Side-chain swaps in a minibinder against an archaeal iron transporter

The surface that the binder covered on its target, an iron transporter from Archaea, was formed by helices and adjoining loops. It combined a methionine-bearing hydrophobic patch with exposed backbone groups and several charged side chains. All structures, and the direction of every change in binding, were computed predictions that no measurement confirmed.

Target sequence: MAKCTKCGEEVPAGADLPPQAASYPACPKCWAGWKEYQVIVMNEMRLDMSMPEHRKLLKKHEKVFLGVLKPDGGVSDYTDEDNRKPDEQA

Starting binder, 92 residues: SSFDNFVRAVLEAYAEREGRPARERTFRRLIRAFRAKGFDPEISRRDIRRIYRILRRDPENFFNHLYLFLLNYMSEDMAGLFMDIFVDIQRQ

A model of the two together, with the target as the first chain:
């Protein structure tokens, strides 16, 4: 039982998810939203899917959209350092 | 197989874009790589015709259309493998 990384709803184990969903737990609705939005990202950023680096950029946008990565440039892997939440300051 | 037919259609559309014959080496490399992974997705004749038409009507965005189509049938890793093999042969 996992919660959707974007909306916080529980993701049932038997949910009808796209092949991409194996990477992290996002619900079917949020994955469907990404499928629509990824075309916009490709066009706006003029991405070329023949280029591996551009496919990596699209994947990064996918992670941000689905709540796996922070959009403010605080990109980090999931380590104990990043999980300690030092950003309680204002 | 339907995947073989799909790959043939993609290569034919690409050959038309480039103004030269489709390369059998590209076909064989793609088929062998996917068979080595045990991956042989079923793609309907209708969907093959649809992507073939799209690739011919908008060749400027050939690879973007192809990648989005592949994502309906396989993981991002497998779609990336398809793209890498396809592009690597053309560049080398």
């Amino acid at each position: 039982m996992a919660k959707c990384t974007k909306c916080g709803e529980e993701v049932p184990a038997g949910a009808d998810l796209p092949p991409q969903a194996a990477s992290y737990p996002a619900c079917p609705k949020c994955w469907a939203g990404w499928k629509e939005y990824q075309v916009i990202v490709m066009n706006e950023m003029r991405l070329d899917m023949s280029m591996p680096e551009h496919r990596k950029l699209l994947k990064k946008h996918e992670k941000v959209f689905l709540g796996v990565l922070k959009p403010d440039g605080g990109v980090s892997d999931y380590t104990d350092e990043d999980n300690r939440k030092p950003d309680e300051q204002a | 197989s339907s995947f073989d037919n799909f790959v043939r259609a993609v290569l034919e559309a690409y050959a038309e874009r480039e103004g030269r014959p489709a390369r059998e080496r590209t076909f064989r490399r793609l088929i062998r790589a996917f068979r080595a992974k045990g991956f042989d997705p079923e793609i309907s004749r209708r969907d093959i015709r649809r992507i073939y038409r799209i690739l011919r009507r908008d060749p400027e965005n050939f690879f973007n259309h192809l990648y989005l189509f592949l994502l309906n049938y396989m993981s991002e890793d497998m779609a990336g493998l398809f793209m890498d093999i396809f592009v690597d042969i053309q560049r080398q």

Below, target residues are labelled as such, and all others belong to the binder. On the binder's helix 4, N64 lay against target M42 and hydrogen-bonded to the backbone of target L47 and M49. F63 rested on target S50, Y67 on target M49, R55 and L58, and L68 on target Q38, V39 and M42, while N72 hydrogen-bonded to target K35. On helix 5, E76 lay against target Q20 and K59, D84 formed a salt bridge with target R55, and M83 and V87 met target M49 and S50, respectively. Each mutant was built from the running best and compared with it.

1. With N64D, L68K, L71V and N72H, the modelled interface deteriorated sharply. D64 lost the backbone bond to target L47 and brought a negative charge near target D48. K68 kept target M42 but left target Q38 and V39, H72 lost the bond to target K35, and V71 settled against target Q20. Placing charges at the hydrophobic patch plausibly outweighed a new salt bridge between D77 and target K59.

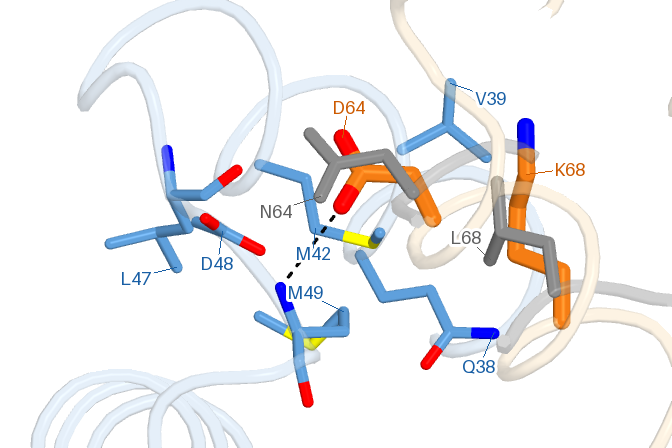
N64D and L68K near target Q38, V39, M42 and L47 to M49, with old side chains gray, new ones orange and target residues blue. These views use one predicted model apiece and draw its polar contacts as dashes; the text follows the consensus of the predictions, so the two can differ.

2. D47S, E60P, F63G and D88S improved the modelled interface, and this mutant became the running best. Of these positions, only 63 had steadily touched the target, and glycine gave up its contact with target S50. Helix 5 engaged differently: D77 paired with target K59, the G80 backbone hydrogen-bonded to target R55, and M83 moved from target M49 to target S50, which V87 left. Removing the ring may have let the binder resettle, although no swap was tested alone.

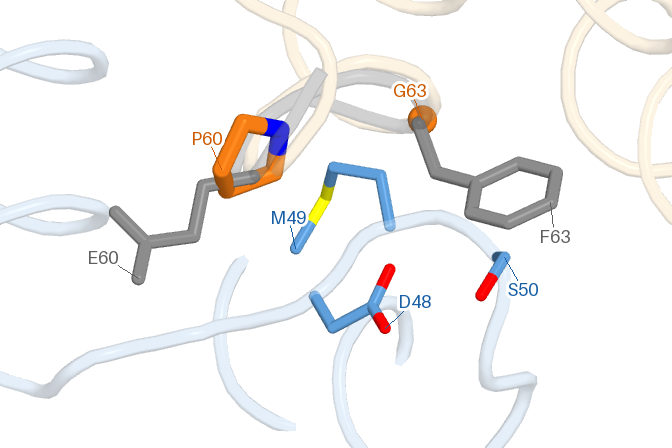
F63G and E60P, with target D48, M49 and S50.

3. N64H, N72E and E76R caused a large deterioration in the modelled interface. The mutant could not be placed reliably, so its contacts were unknown. The old side chains had hydrogen-bonded to the target's L47 and M49 backbone, K35 and Q20, respectively, suggesting that too much polar anchoring was disturbed at once.

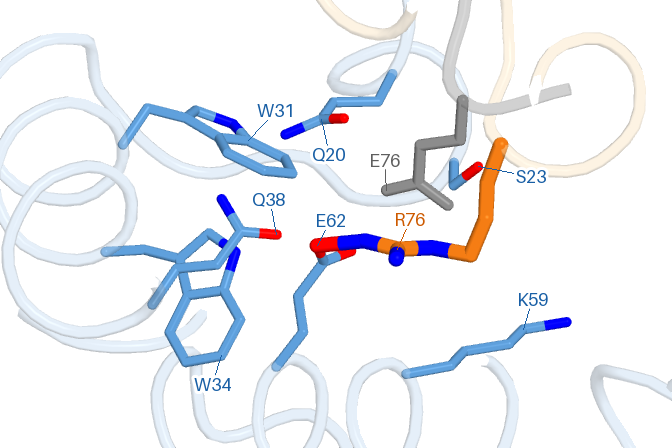
E76R among target Q20, W31, W34, K59 and E62.

4. The mutant carrying L68A, S75P and E76K had a far poorer modelled interface, with no dependable binding position. Alanine was probably too short to replace L68 against target Q38, V39 and M42. Proline may have constrained the binder loop near target P19, and lysine reversed the charge of the residue that had bonded to target Q20.

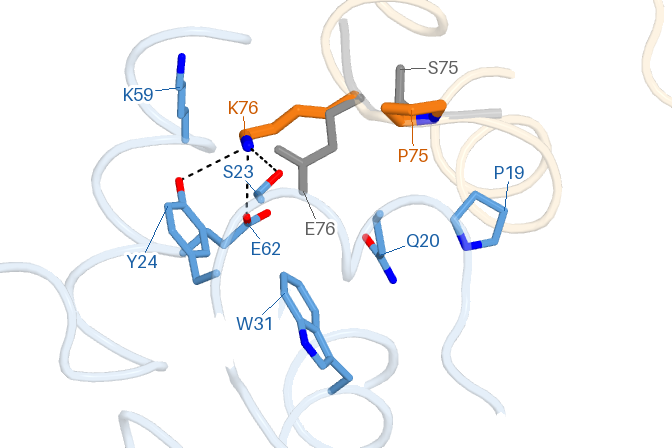
E76K and S75P near target P19, Q20, K59 and E62.

5. After G63A, Y67L, E76K and D84E, the modelled interface deteriorated greatly, and the binder's placement became uncertain. The swaps removed the aromatic ring from target M49 and R55 and lengthened the acid paired with that arginine. Although E76 had sat near the like-charged target E62, a positive replacement again brought no evident relief.

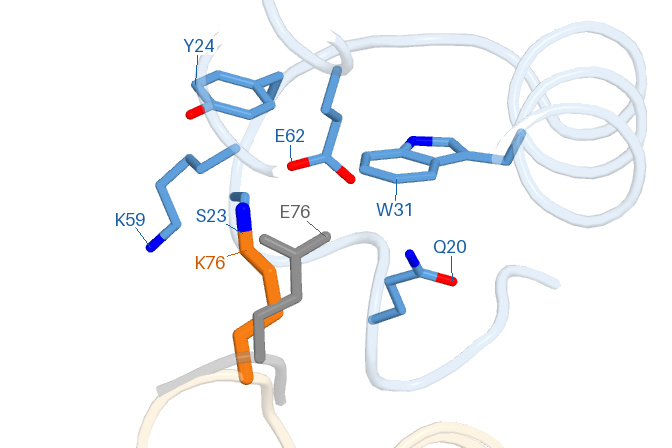
E76K laid onto the earlier design's pose, with target Q20, K59 and E62.

6. L68F, E76D and G80A made the modelled interface deteriorate. F68 reached target M49 and L58 but left target V39. D76 exchanged target Q20 for a salt bridge with target K59, and A80 touched target R55 without the former backbone bond. N72 and D77 also lost their links to target K35 and K59, so the added packing apparently did not repay the polar losses.

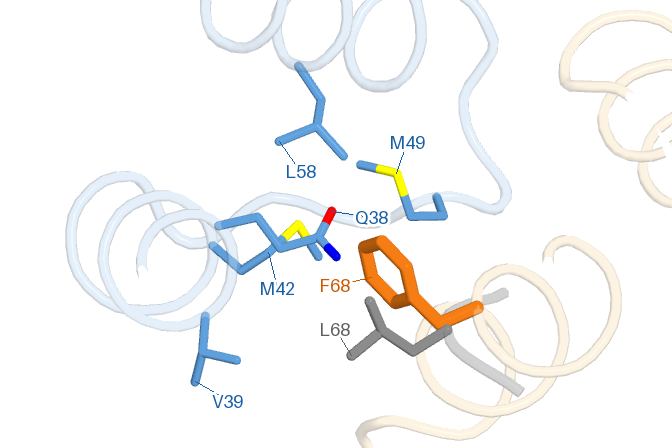
L68F with target Q38, V39, M42, M49 and L58.

7. The swaps L71I, M74I, M83R and V87A left the modelled interface much worse, without a trustworthy arrangement of the complex. L71 had rested on target Q20 and M83 on target S50, whereas M74 and V87 had only grazed the surface. An arginine at 83 may have been repelled by nearby target R55.

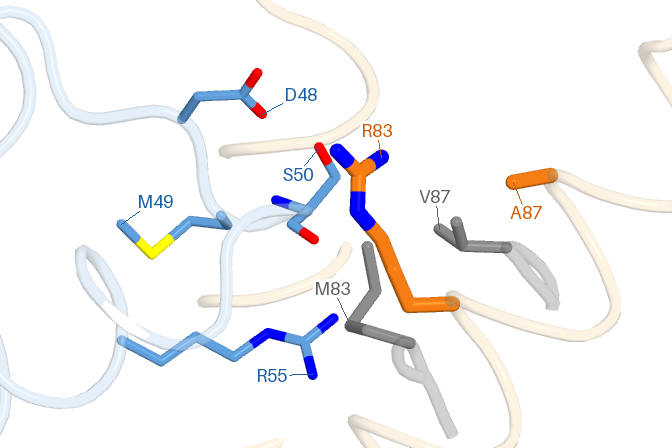
M83R and V87A beside target D48, M49, S50 and R55.

8. A steep deterioration of the modelled interface followed L68I, L71V, E76S and D77S. I68 lost target Q38 and V71 drew back from target Q20, although Y67 gained target L58. The serines kept neither the hydrogen bond to target Q20 nor the salt bridge with target K59, consistent with a need for reach and negative charge at this edge.

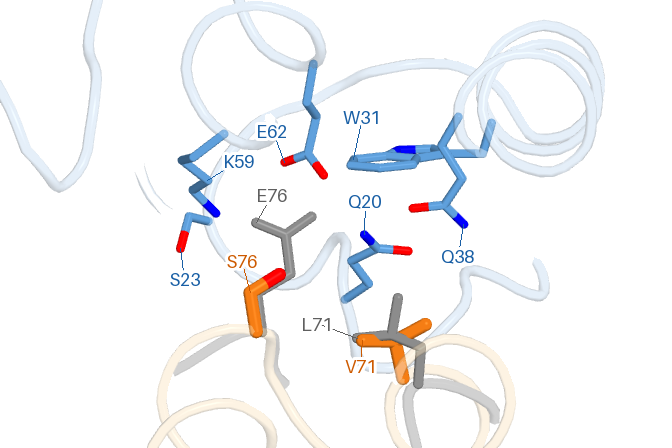
E76S and L71V with target Q20, Q38, K59 and E62.

9. With Y52K, N72H, E76S and G80S, the modelled interface deteriorated markedly. Position 52 had no stable contact before or after. H72 lost the bond to target K35, S76 bonded to target K59 instead of target Q20, S80 bonded to and lay against target R55, and V87 regained target S50. The new contacts seemingly could not replace the old ones.

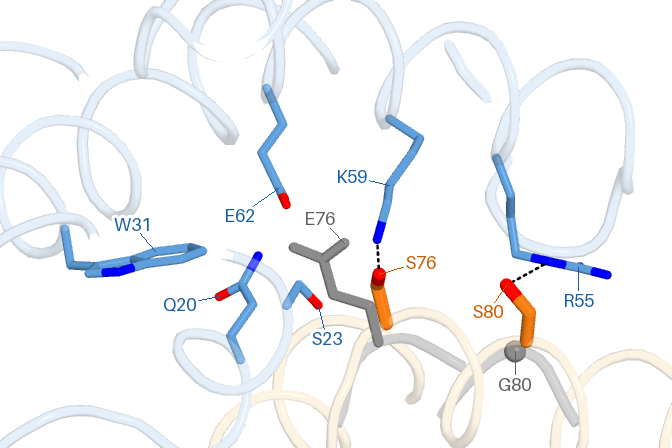
E76S and G80S with target Q20, R55, K59 and E62.

10. Y67Q, M74L, D77E and D84A severely degraded the modelled interface, and no reliable pose emerged. Target R55 had been held by both the Y67 ring and the D84 carboxylate, a pairing suited to arginine's long, positively charged side chain. Removing both was a likely cause.

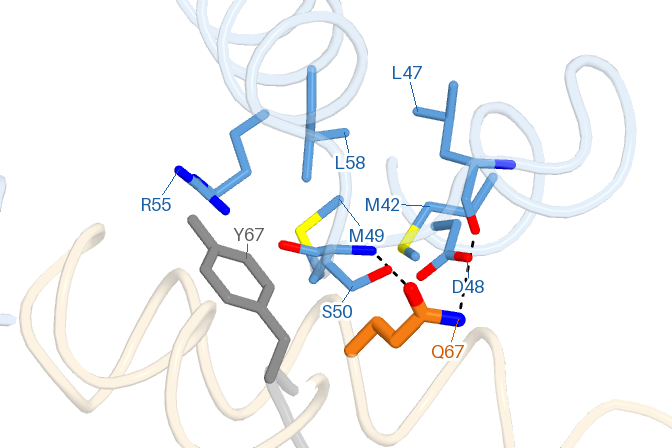
Y67Q among target M42, M49, S50, R55 and L58.

11. For L68M, G80W and V87N, the modelled interface deteriorated substantially. M68 kept leucine's partners, W80 spread over target R55, K56 and K59, and N87 bonded to the backbone of target S50. However, the backbone bond from position 80 to target R55 disappeared, as did the links from D77 to target K59 and M83 to target S50. Tryptophan's bulk may have displaced helix 5.

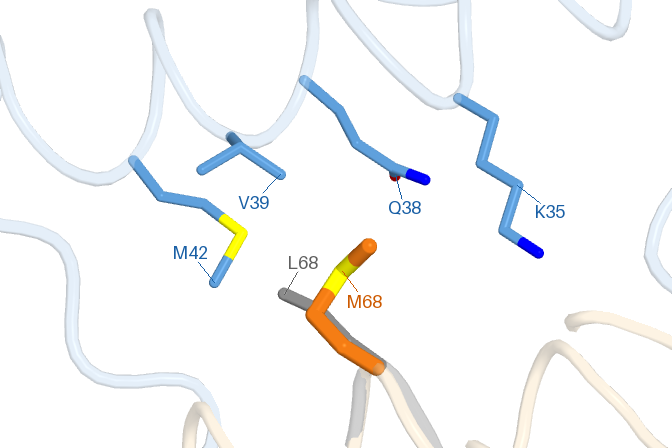
L68M with target K35, Q38, V39 and M42.

12. Combining Y67D, Y73F, E76R and D84M gave a far weaker modelled interface whose geometry remained unresolved. Y73 had only brushed target P19, so the other swaps seemed likelier causes. They put a charge where a ring had covered target M49, removed the acid facing target R55 and reversed the charge beside target Q20.

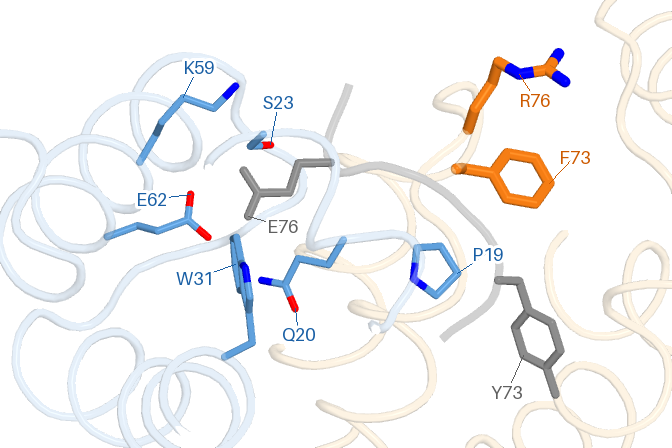
E76R and Y73F laid onto the earlier design's pose, near target P19, Q20, K59 and E62.

13. The modelled interface deteriorated heavily with L68Y, L71H, Y73V and S75V. New contacts could not be assigned with confidence. The leucines had fitted against target Q38, V39, M42 and Q20, where more polar, rigid rings may have been hard to accommodate. Y73 and S75 had made only marginal contact.

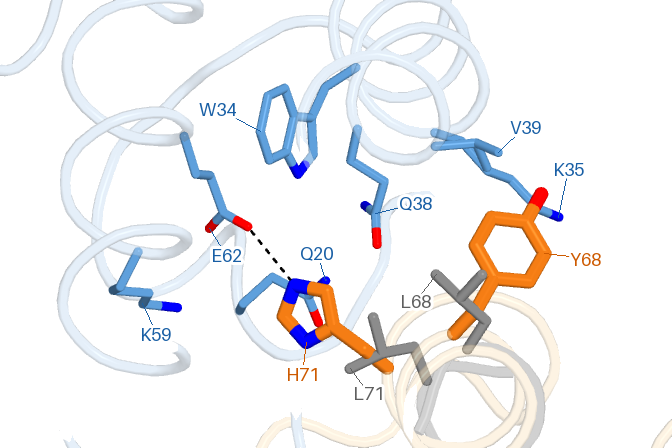
L68Y and L71H near target Q20, W34, K35, Q38 and V39.

14. N72G, Y73F, M74H and E76L produced a large decline in the modelled interface and left the binding position in doubt. Neither glycine nor leucine could supply the side-chain hydrogen bonds that N72 and E76 had made to target K35 and Q20. That probably mattered more than the swaps at the loosely engaged positions 73 and 74.

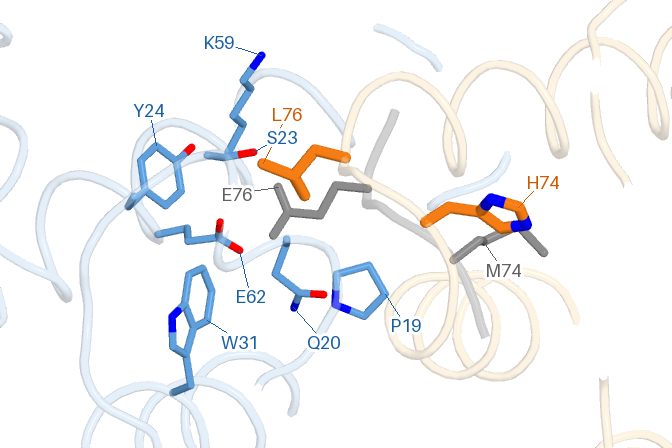
E76L and M74H near target P19, Q20, K59 and E62.

15. With L68F, L71I and N72D, the modelled interface deteriorated. F68 again traded target V39 for target M49 and L58, and I71 only skimmed target Q20. Although an aspartate might have been expected to attract target K35, D72 lost the asparagine's hydrogen bond and formed no salt bridge.

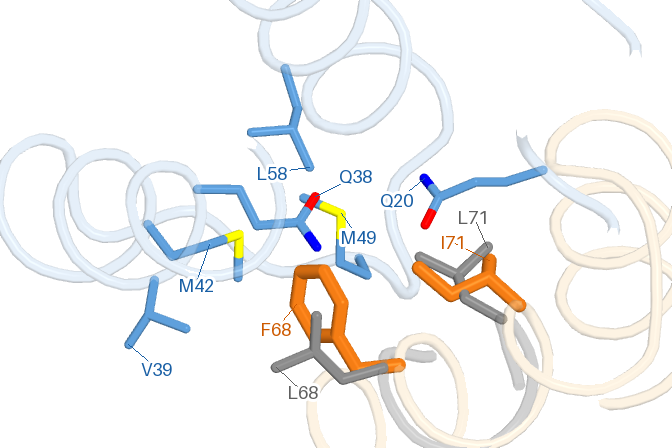
L68F and L71I with target Q20, Q38, V39, M42, M49 and L58.

16. With R20I, D40G and M78R, the modelled interface improved, making this mutant the running best. Positions 20 and 40 lay in binder loops and 78 in helix 5, and none held a lasting target contact before or after. S75 gained a backbone-to-backbone hydrogen bond with target P19. An indirect effect on conformation was possible, but the contacts did not reveal which swap helped or how.

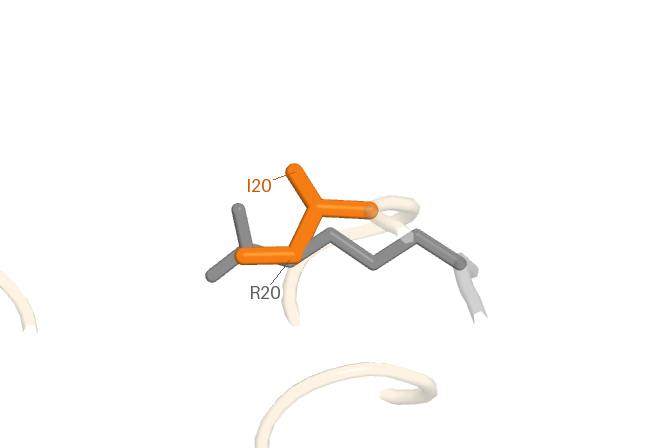
R20I, with no target residue close enough to be drawn.

17. L68F, L71I, D77A and D84F led to a sharp deterioration of the modelled interface, with no credible placement of the binder. Mutant 15 had kept a defined pose with the same swaps at 68 and 71. This pointed to the removal of the salt bridges from D77 to target K59 and D84 to target R55, though the mutants also differed elsewhere.

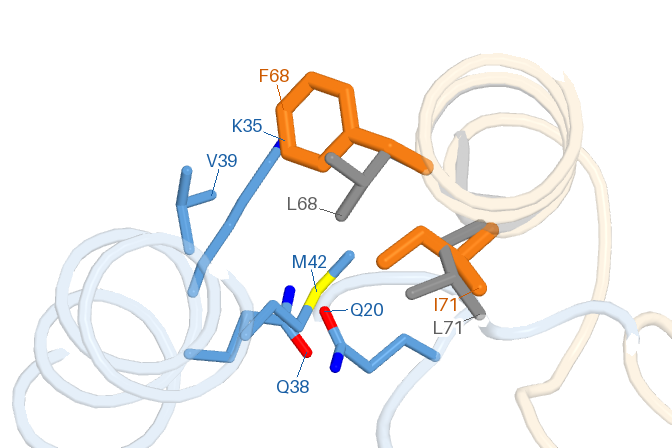
L68F and L71I laid onto the earlier design's pose, with target Q20, K35, Q38, V39 and M42.

18. After L68F, M74Y and S75A, the modelled interface deteriorated. F68 exchanged target V39 for target M49, Y74 found no stable partner, and A75 lost the backbone bond to target P19. L71, N72 and D77 also disengaged from target Q20, K35 and K59, respectively, suggesting a shift that spread beyond the swapped sites.

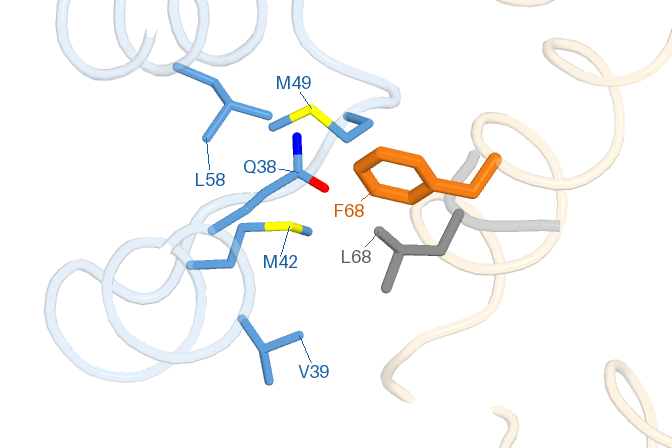
L68F with target Q38, V39, M42, M49 and L58.

The best design overall was mutant 16, which carried D47S, E60P, F63G and D88S along with R20I, D40G and M78R. Its interface was predicted with confidence and was far better than that of the starting model.

Final binder: SSFDNFVRAVLEAYAEREGIPARERTFRRLIRAFRAKGFGPEISRRSIRRIYRILRRDPPNFGNHLYLFLLNYMSEDRAGLFMDIFVSIQRQ

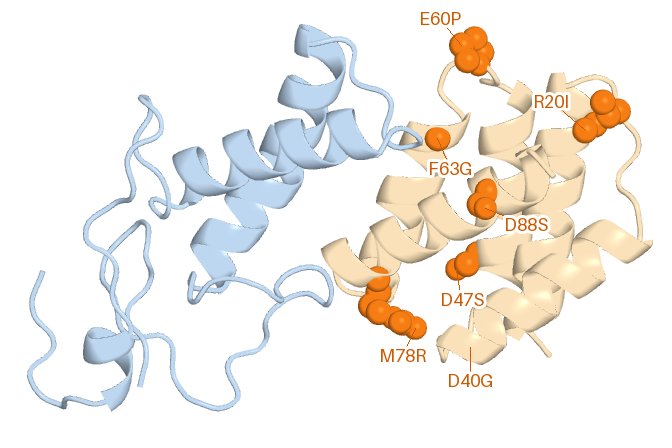
The final complex, with the target pale blue, the binder pale orange and side chains that differ from the start as orange spheres.

Because swaps always came in groups, the preferences at individual positions remained inferences. On helix 4, the predictions favored a neutral amide at 64 for the backbone of target L47 and M49, tyrosine at 67 over target M49 and R55, leucine at 68 against target Q38, V39 and M42, leucine at 71 beside target Q20, and asparagine at 72 for target K35. Further along, they favored a loop backbone at 75 able to bond to target P19, glutamate at 76 reaching target Q20 and K59, aspartates at 77 and 84 for target K59 and R55, glycine at 80 close to target R55, and methionine at 83 on target S50. They disfavored charges at the hydrophobic patch, rings or shorter side chains at 68, bulk at 80, and loss or reversal of the acids at 76, 77 and 84. The predicted gains came from keeping this core intact while changing residues at its rim and beyond.